Engineer: The target is a VOC domain-containing protein from Myxococcia, possibly one domain of it: MDGIREALDLPPCCQVGFVVPDLQEAISRYEPLFGGFKIVEYGRIEGARFRGVPSPYEIRMGIGYSGDLELELIEWVSGETPHKEFLEAGRSGLHHLSFNVEDLDGVVERAGRLGYEPIWYHAMADEIKYAYLERASDPLLIELTQRPWSGGNVRTD

The starting minibinder, 70 residues long, is: MTEAELIREMVRITRKAARRLEKENGMPKEQATDVAIIIFMKLFGLRFFDENPDILEELKKQAREAAAAE

Where does it sit?

Analyst: Its first helix lies along the target's Met124, acidic Asp126 and Glu127, and Trp149. Its second meets target Tyr42, Ile128 and Trp149, and its third reaches Lys38, Ile63 and Tyr65. All structures and binding outcomes here are computed, not measured.

Engineer: The first candidate changes glutamate 3 to arginine and phenylalanine 44 to tryptophan. Glu3 touches target Thr156; Phe44 contacts Trp149, Gly152 and Val154.

Analyst: Predicted affinity rises, making this the parent, meaning the best design so far. Arg3 still touches Thr156, while Trp44 lies against target Pro148 and Trp149 and forms a backbone hydrogen bond with Arg147. The broader ring may cover this patch better, though either mutation could be responsible.

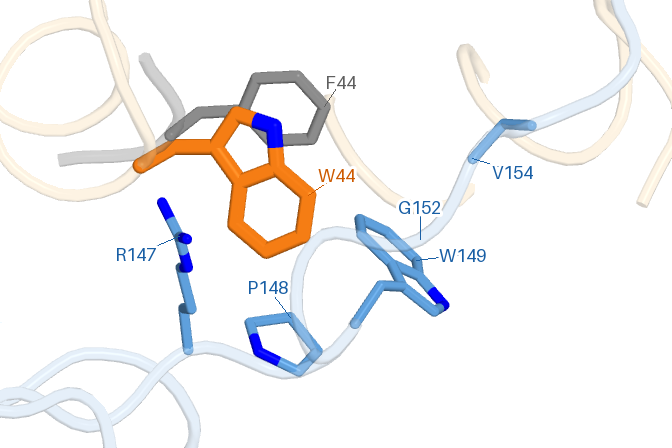
Phenylalanine 44 to tryptophan near target Pro148 and Trp149, with the old side chain gray, the new orange and target residues blue. Each close-up shows one of several predicted models, with close polar atoms joined by dashes; the text counts only contacts that most of the models share.

Engineer: What about glutamate 9 to tryptophan with valine 35 to tyrosine? Glu9 rests on target Trp149; Val35 grazes Tyr42 and Ile45.

Analyst: The pair scores far below the parent. Trp9 reaches target Pro148 and Trp149, and Tyr35 meets Ile45. But binder Leu6 and Met10 leave Trp149, and Arg12 loses its salt bridge to target Glu127, suggesting that added bulk displaces the first helix.

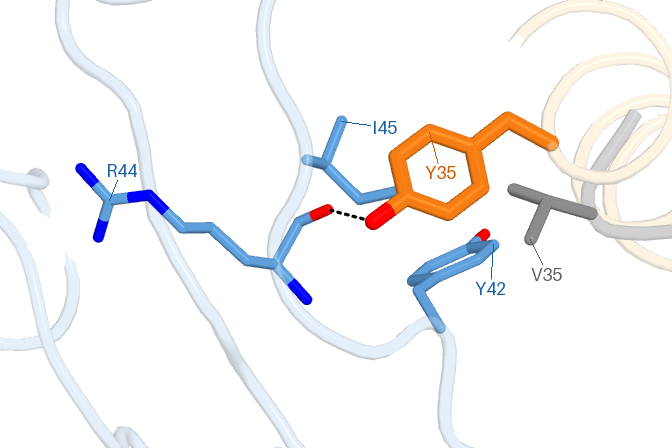
Valine 35 to tyrosine, beside target Tyr42, Arg44 and Ile45.

Engineer: And valine 35 to glutamate with isoleucine 39 to tyrosine? Ile39 sits against target Tyr42 and Met124.

Analyst: Predicted affinity falls sharply. Glu35 hardly touches the target. Tyr39 hydrogen-bonds to target His122, but binder Ile13 and Lys16 lose interactions with Glu127. A charge beside a hydrophobic patch, or crowding by the ring, could be the cost.

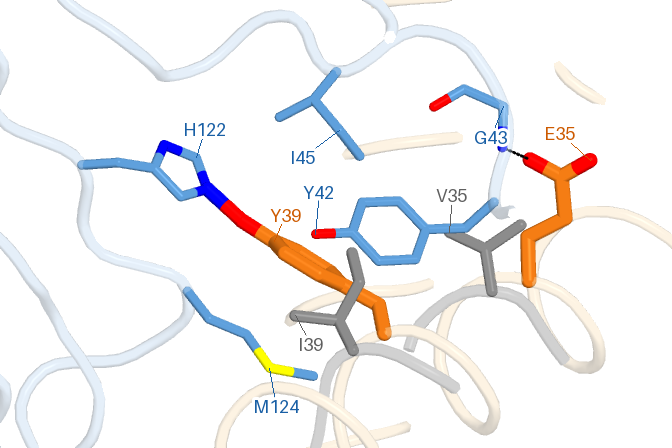
Valine 35 to glutamate and isoleucine 39 to tyrosine, near target Tyr42, His122 and Met124.

Engineer: Next come methionine 10 to leucine and isoleucine 55 to valine. Met10 leans on target Trp149; Ile55 brushes Thr156.

Analyst: This is computed to be unfavorable. Leu10 only skims Trp149 and Val55 has no lasting target contact, so shorter side chains probably give up useful reach.

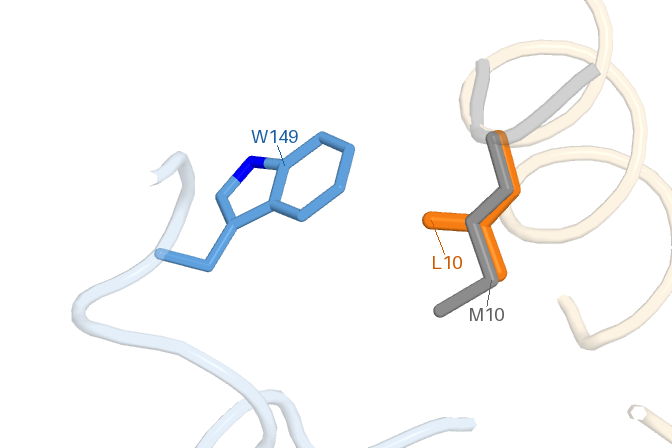
Methionine 10 to leucine, beside target Trp149.

Engineer: Suppose valine 35 to leucine comes alone, at that light contact with target Tyr42 and Ile45.

Analyst: It scores above the parent and replaces it. Leu35 settles against Tyr42. One extra carbon apparently lets a nonpolar side chain reach the ring, and as a lone mutation it earns the credit.

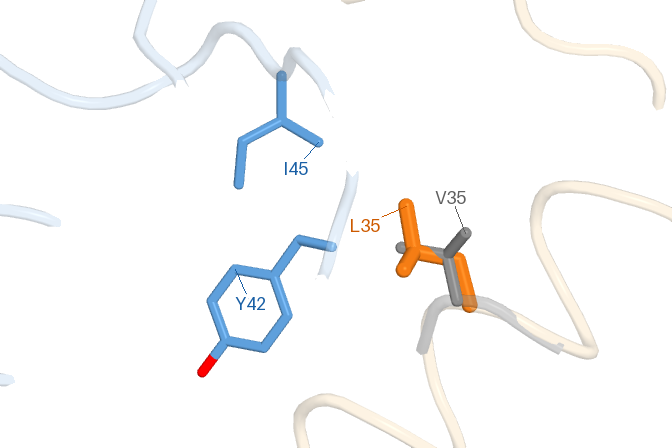
Valine 35 to leucine, beside target Tyr42 and Ile45.

Engineer: How do lysine 16 to glutamine and leucine 43 to phenylalanine fare? Lys16 forms a salt bridge with target Glu127; Leu43 nestles among Met124, Ile128 and Tyr130.

Analyst: They are computed to be favorable, and both carry forward. Gln16 trades the salt bridge for a hydrogen bond to target Asp126's backbone. Phe43 keeps leucine's contacts and adds Thr145, while binder Ile13 and Ile39 now meet target Ile128. A better-filled hydrophobic pocket is plausible, but neither mutation is isolated.

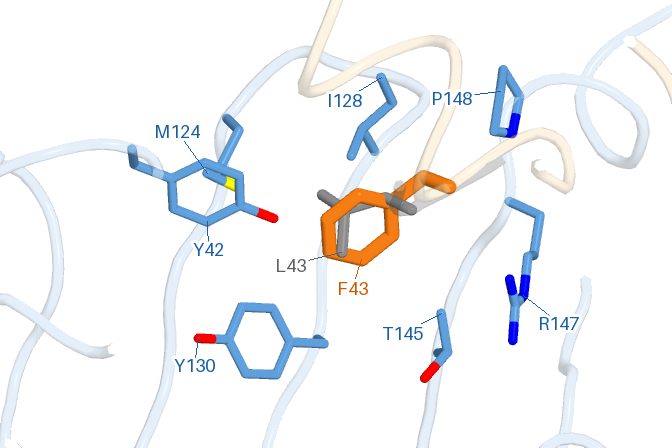
Leucine 43 to phenylalanine, among target Met124, Ile128, Tyr130 and Thr145.

Engineer: Leu35 now rests on target Tyr42. What does leucine 35 to tyrosine do?

Analyst: Predicted affinity holds level, so leucine stays. Tyr35 hydrogen-bonds to Tyr42's backbone and adds target Gly43 and Ile45, without net benefit. That tolerance points to Trp9 as the earlier problem, although the parent differed.

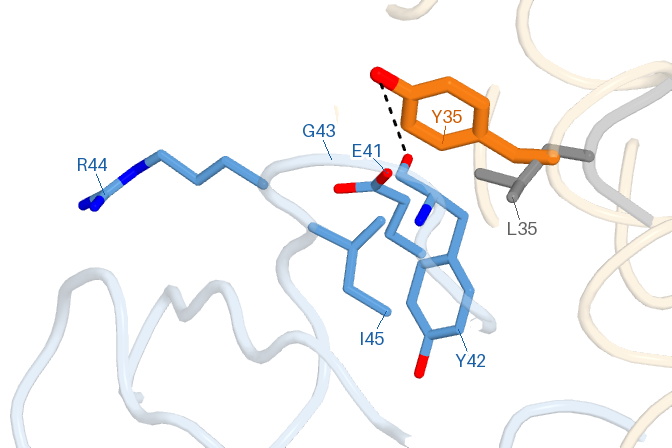
Leucine 35 to tyrosine, beside target Tyr42, Gly43 and Ile45.

Engineer: Consider arginine 20 to tyrosine with aspartate 50 to asparagine. Arg20 bonds to target Ala123's backbone and pairs with Asp126; Asp50 pairs with Lys38.

Analyst: The candidate scores below the parent. Tyr20 hydrogen-bonds to target His122, and Asn50 scarcely reaches Lys38. Both salt bridges vanish, which likely outweighs the new bond.

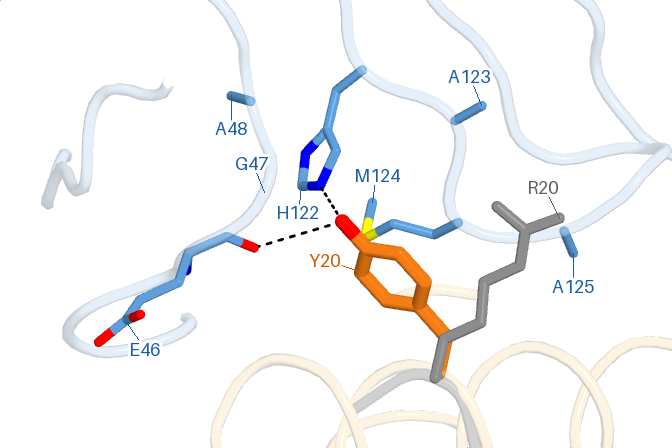
Arginine 20 to tyrosine, near target His122, Ala123 and Met124.

Engineer: And leucine 6 to isoleucine with isoleucine 13 to tyrosine? Leu6 touches target Val154; Ile13 fits against Glu127, Ile128 and Pro148.

Analyst: Predicted affinity falls. Ile6 keeps Val154, while Tyr13 hydrogen-bonds to Glu127 but loses Ile128. Binder Ile39 also leaves Ile128, and Phe43 leaves target Thr145, so the ring may pry open the central packing.

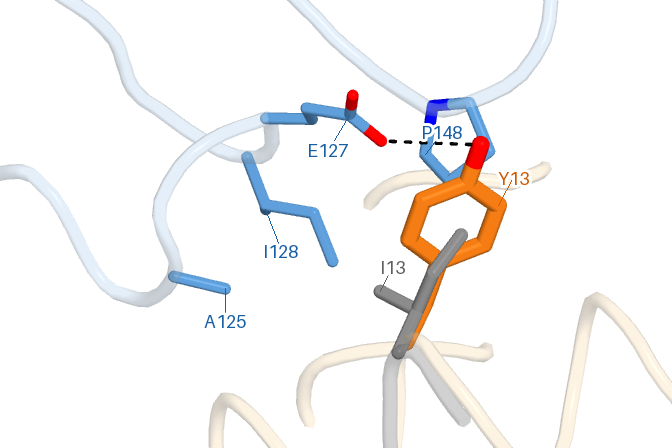
Isoleucine 13 to tyrosine, near target Glu127, Ile128 and Pro148.

Engineer: What of isoleucine 13 to tryptophan, at the same spot, with phenylalanine 40 to methionine? Phe40 contacts target Pro148.

Analyst: That is computed to be unfavorable. Trp13 misses target Ile128, Met40 has no stable target contact, and binder Ile39 and Phe43 lose the same contacts as with Tyr13. The repetition suggests position 13 has little room for rings.

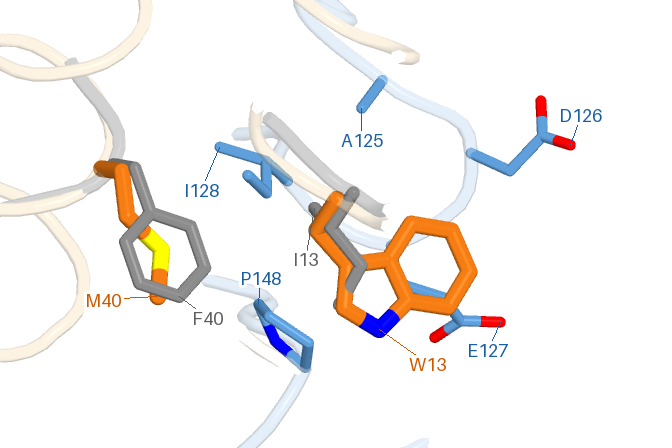
Isoleucine 13 to tryptophan and phenylalanine 40 to methionine, near target Glu127, Ile128 and Pro148.

Engineer: Take alanine 17 to arginine with tryptophan 44 to phenylalanine. Ala17 grazes target Met124 and Ala125; Trp44 spans Pro148, Trp149, Val154 and Thr156.

Analyst: Predicted affinity drops steeply. Arg17 presses on Met124, Phe44 gives up Pro148 and Thr156, and binder Phe43 loses its backbone bond to target Arg147. A long, charged side chain may not fit where alanine sat, and the smaller ring may add to the loss.

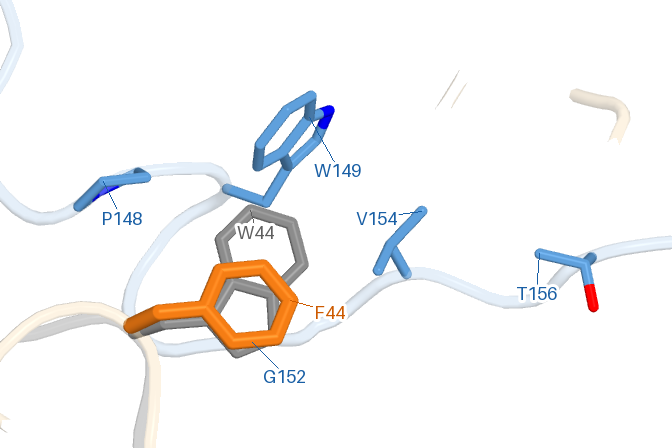
Tryptophan 44 to phenylalanine, near target Pro148, Trp149 and Val154.

Engineer: How about leucine 21 to isoleucine and phenylalanine 43 to tyrosine? Leu21 brushes target Ile45; Phe43 fills the pocket by Ile128 and Tyr130.

Analyst: They score about level with the parent, which stays. Ile21 drifts out of contact, and Tyr43 reproduces phenylalanine's interactions. The hydroxyl seems to fit without finding a partner.

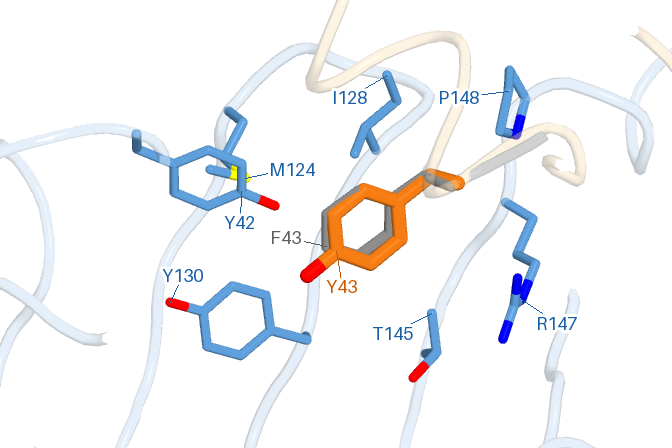
Phenylalanine 43 to tyrosine, among target Met124, Ile128, Tyr130 and Thr145.

Engineer: Now lysine's replacement changes: glutamine 16 to arginine, with tryptophan 44 to valine. Gln16 bonds to target Asp126's backbone; Trp44 covers the Trp149 patch.

Analyst: This scores below the parent, even though Arg16 forms salt bridges with target Asp126 and Glu127. Val44 keeps Pro148 and Trp149 but loses Val154 and Thr156. Exposed charge pairs may not repay the lost packing.

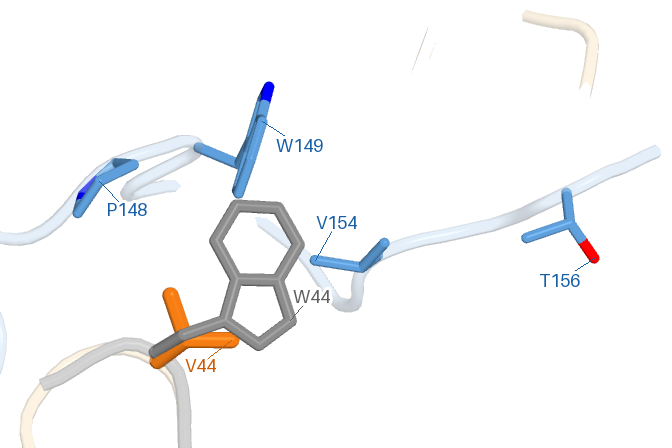
Tryptophan 44 to valine, near target Pro148, Trp149, Val154 and Thr156.

Engineer: And isoleucine 39 to phenylalanine with tryptophan 44 to methionine, on that same patch? Ile39 touches target Tyr42, Met124 and Ile128.

Analyst: Predicted affinity is essentially unchanged, and the parent stands. Phe39 exchanges target Ile128 for Ile45. Met44 retains Pro148 and Trp149 and forms a backbone bond with Gly152. Flexible methionine may substitute adequately, or the mutations may offset each other.

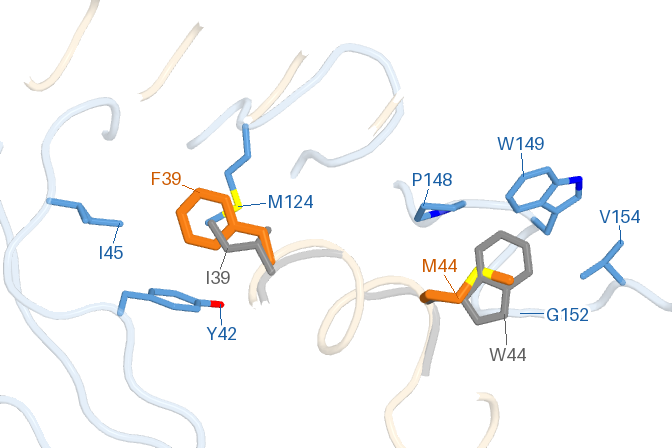
Isoleucine 39 to phenylalanine and tryptophan 44 to methionine, near target Tyr42, Met124, Pro148 and Trp149.

Engineer: What happens with leucine 21 to proline? Leu21 only skims target Ile45.

Analyst: It is computed to be strongly unfavorable. Pro21 makes no steady target contact, but neither did the tolerated isoleucine. Proline lacks the backbone hydrogen a helix needs, and distortion would explain why binder Arg20 loses target Asp126 and Asn25 loses Ile45.

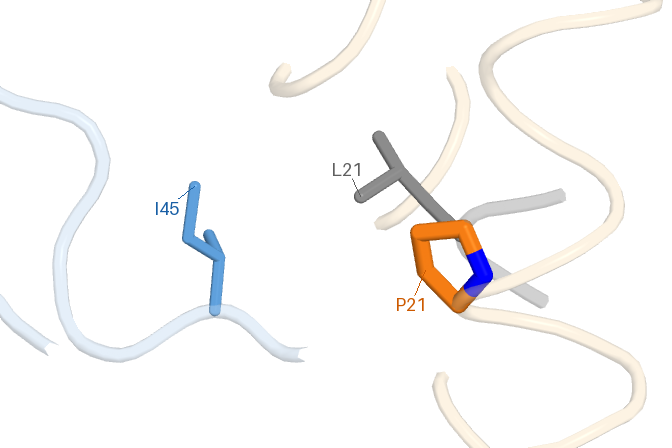
Leucine 21 to proline, beside target Ile45.

Engineer: Then glutamate 24 to aspartate with arginine 47 to glutamine? Glu24 grazes target Glu46 and Gly47; Arg47 contacts Tyr65, bonds to Gly67's backbone and pairs with Asp68.

Analyst: The computed effect is neutral, so neither is kept. Asp24 remains peripheral, and Gln47 keeps only Tyr65. Arginine's polar links seem dispensable, perhaps because water competes for them.

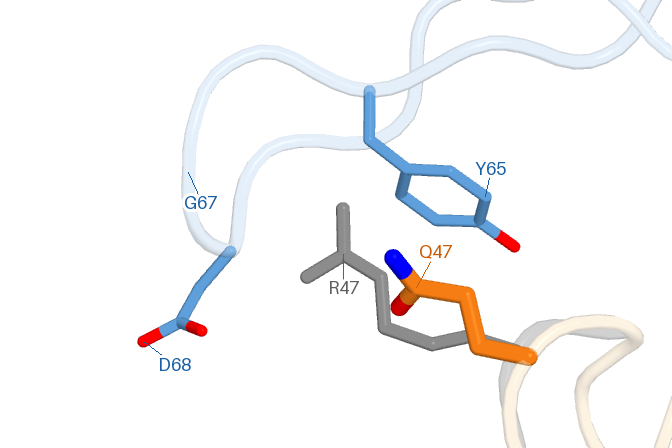
Arginine 47 to glutamine, near target Tyr65, Gly67 and Asp68.

Engineer: What about leucine 6 to methionine and leucine 46 to methionine? Leu6 meets target Val154; Leu46 lies on Lys38 and Ile63.

Analyst: They score on a par with the parent and are not adopted. Met6 loosens from Val154, while Met46 contacts target Val40 and Ile63 and forms a backbone bond with Tyr65. Similar nonpolar side chains appear interchangeable here.

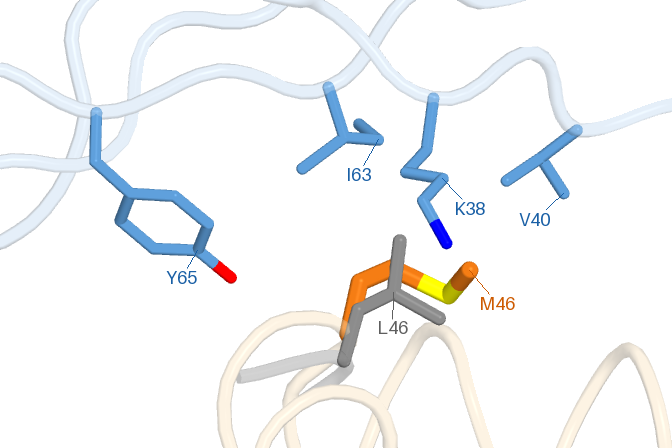
Leucine 46 to methionine, near target Val40, Ile63 and Tyr65.

Engineer: And phenylalanine 40 to methionine with lysine 42 to tyrosine? Phe40 touches target Pro148; Lys42 rests on Val40 and pairs with Glu72.

Analyst: Predicted affinity stays about the same. Met40 keeps Pro148, and the binder's new Tyr42 hydrogen-bonds to target Gln15 and Glu70, perhaps compensating for the salt bridge. Tolerance of Met40 here further implicates Trp13 in the earlier loss.

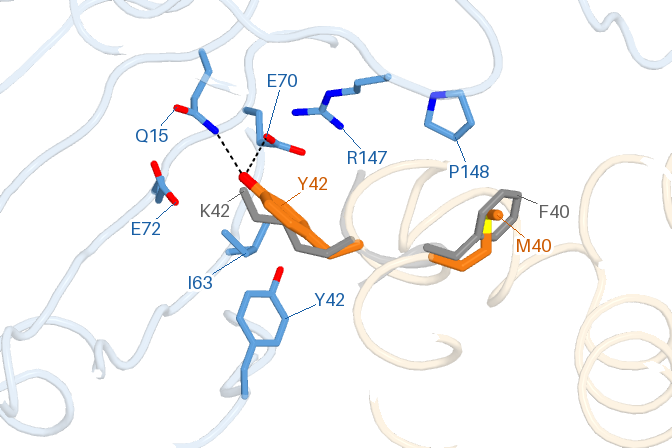
Phenylalanine 40 to methionine and lysine 42 to tyrosine, near target Gln15, Glu70, Glu72 and Pro148.

Engineer: Which design is best overall?

Analyst: The standing parent, with Arg3, Gln16, Leu35, Phe43 and Trp44. It scores far above the start, with a confidently predicted interface: MTRAELIREMVRITRQAARRLEKENGMPKEQATDLAIIIFMKFWGLRFFDENPDILEELKKQAREAAAAE

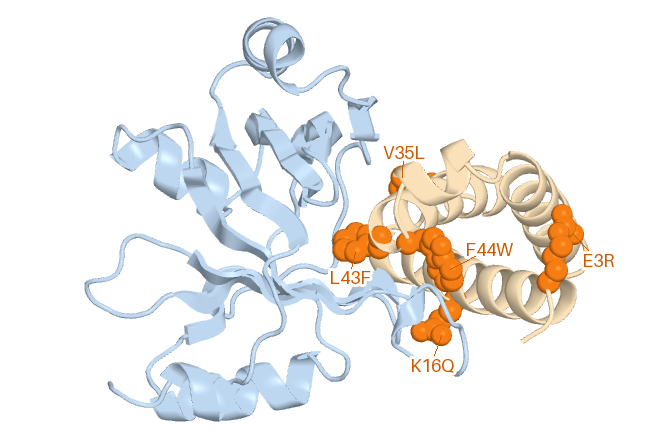
The final complex, with the target pale blue, the binder pale orange and side chains that differ from the start as orange spheres.

Engineer: So what does this target want?

Analyst: The predictions favor a well-fitted hydrophobic center: binder Ile13 and Ile39 against target Ile128, an aromatic at 43 in the pocket by Met124 and Tyr130, and leucine or tyrosine at 35 against Tyr42. They favor tryptophan, or possibly methionine, at 44 over target Pro148 and Trp149.

Around that center, they support keeping binder Arg12, Gln16 and Arg20 facing target Asp126 and Glu127, and Asp50 facing Lys38, while positions 42, 46 and 47 look adaptable. They disfavor proline in the first helix and, less certainly because those mutations came in pairs, rings at 9 or 13, arginine at 17, glutamate at 35 and valine at 44.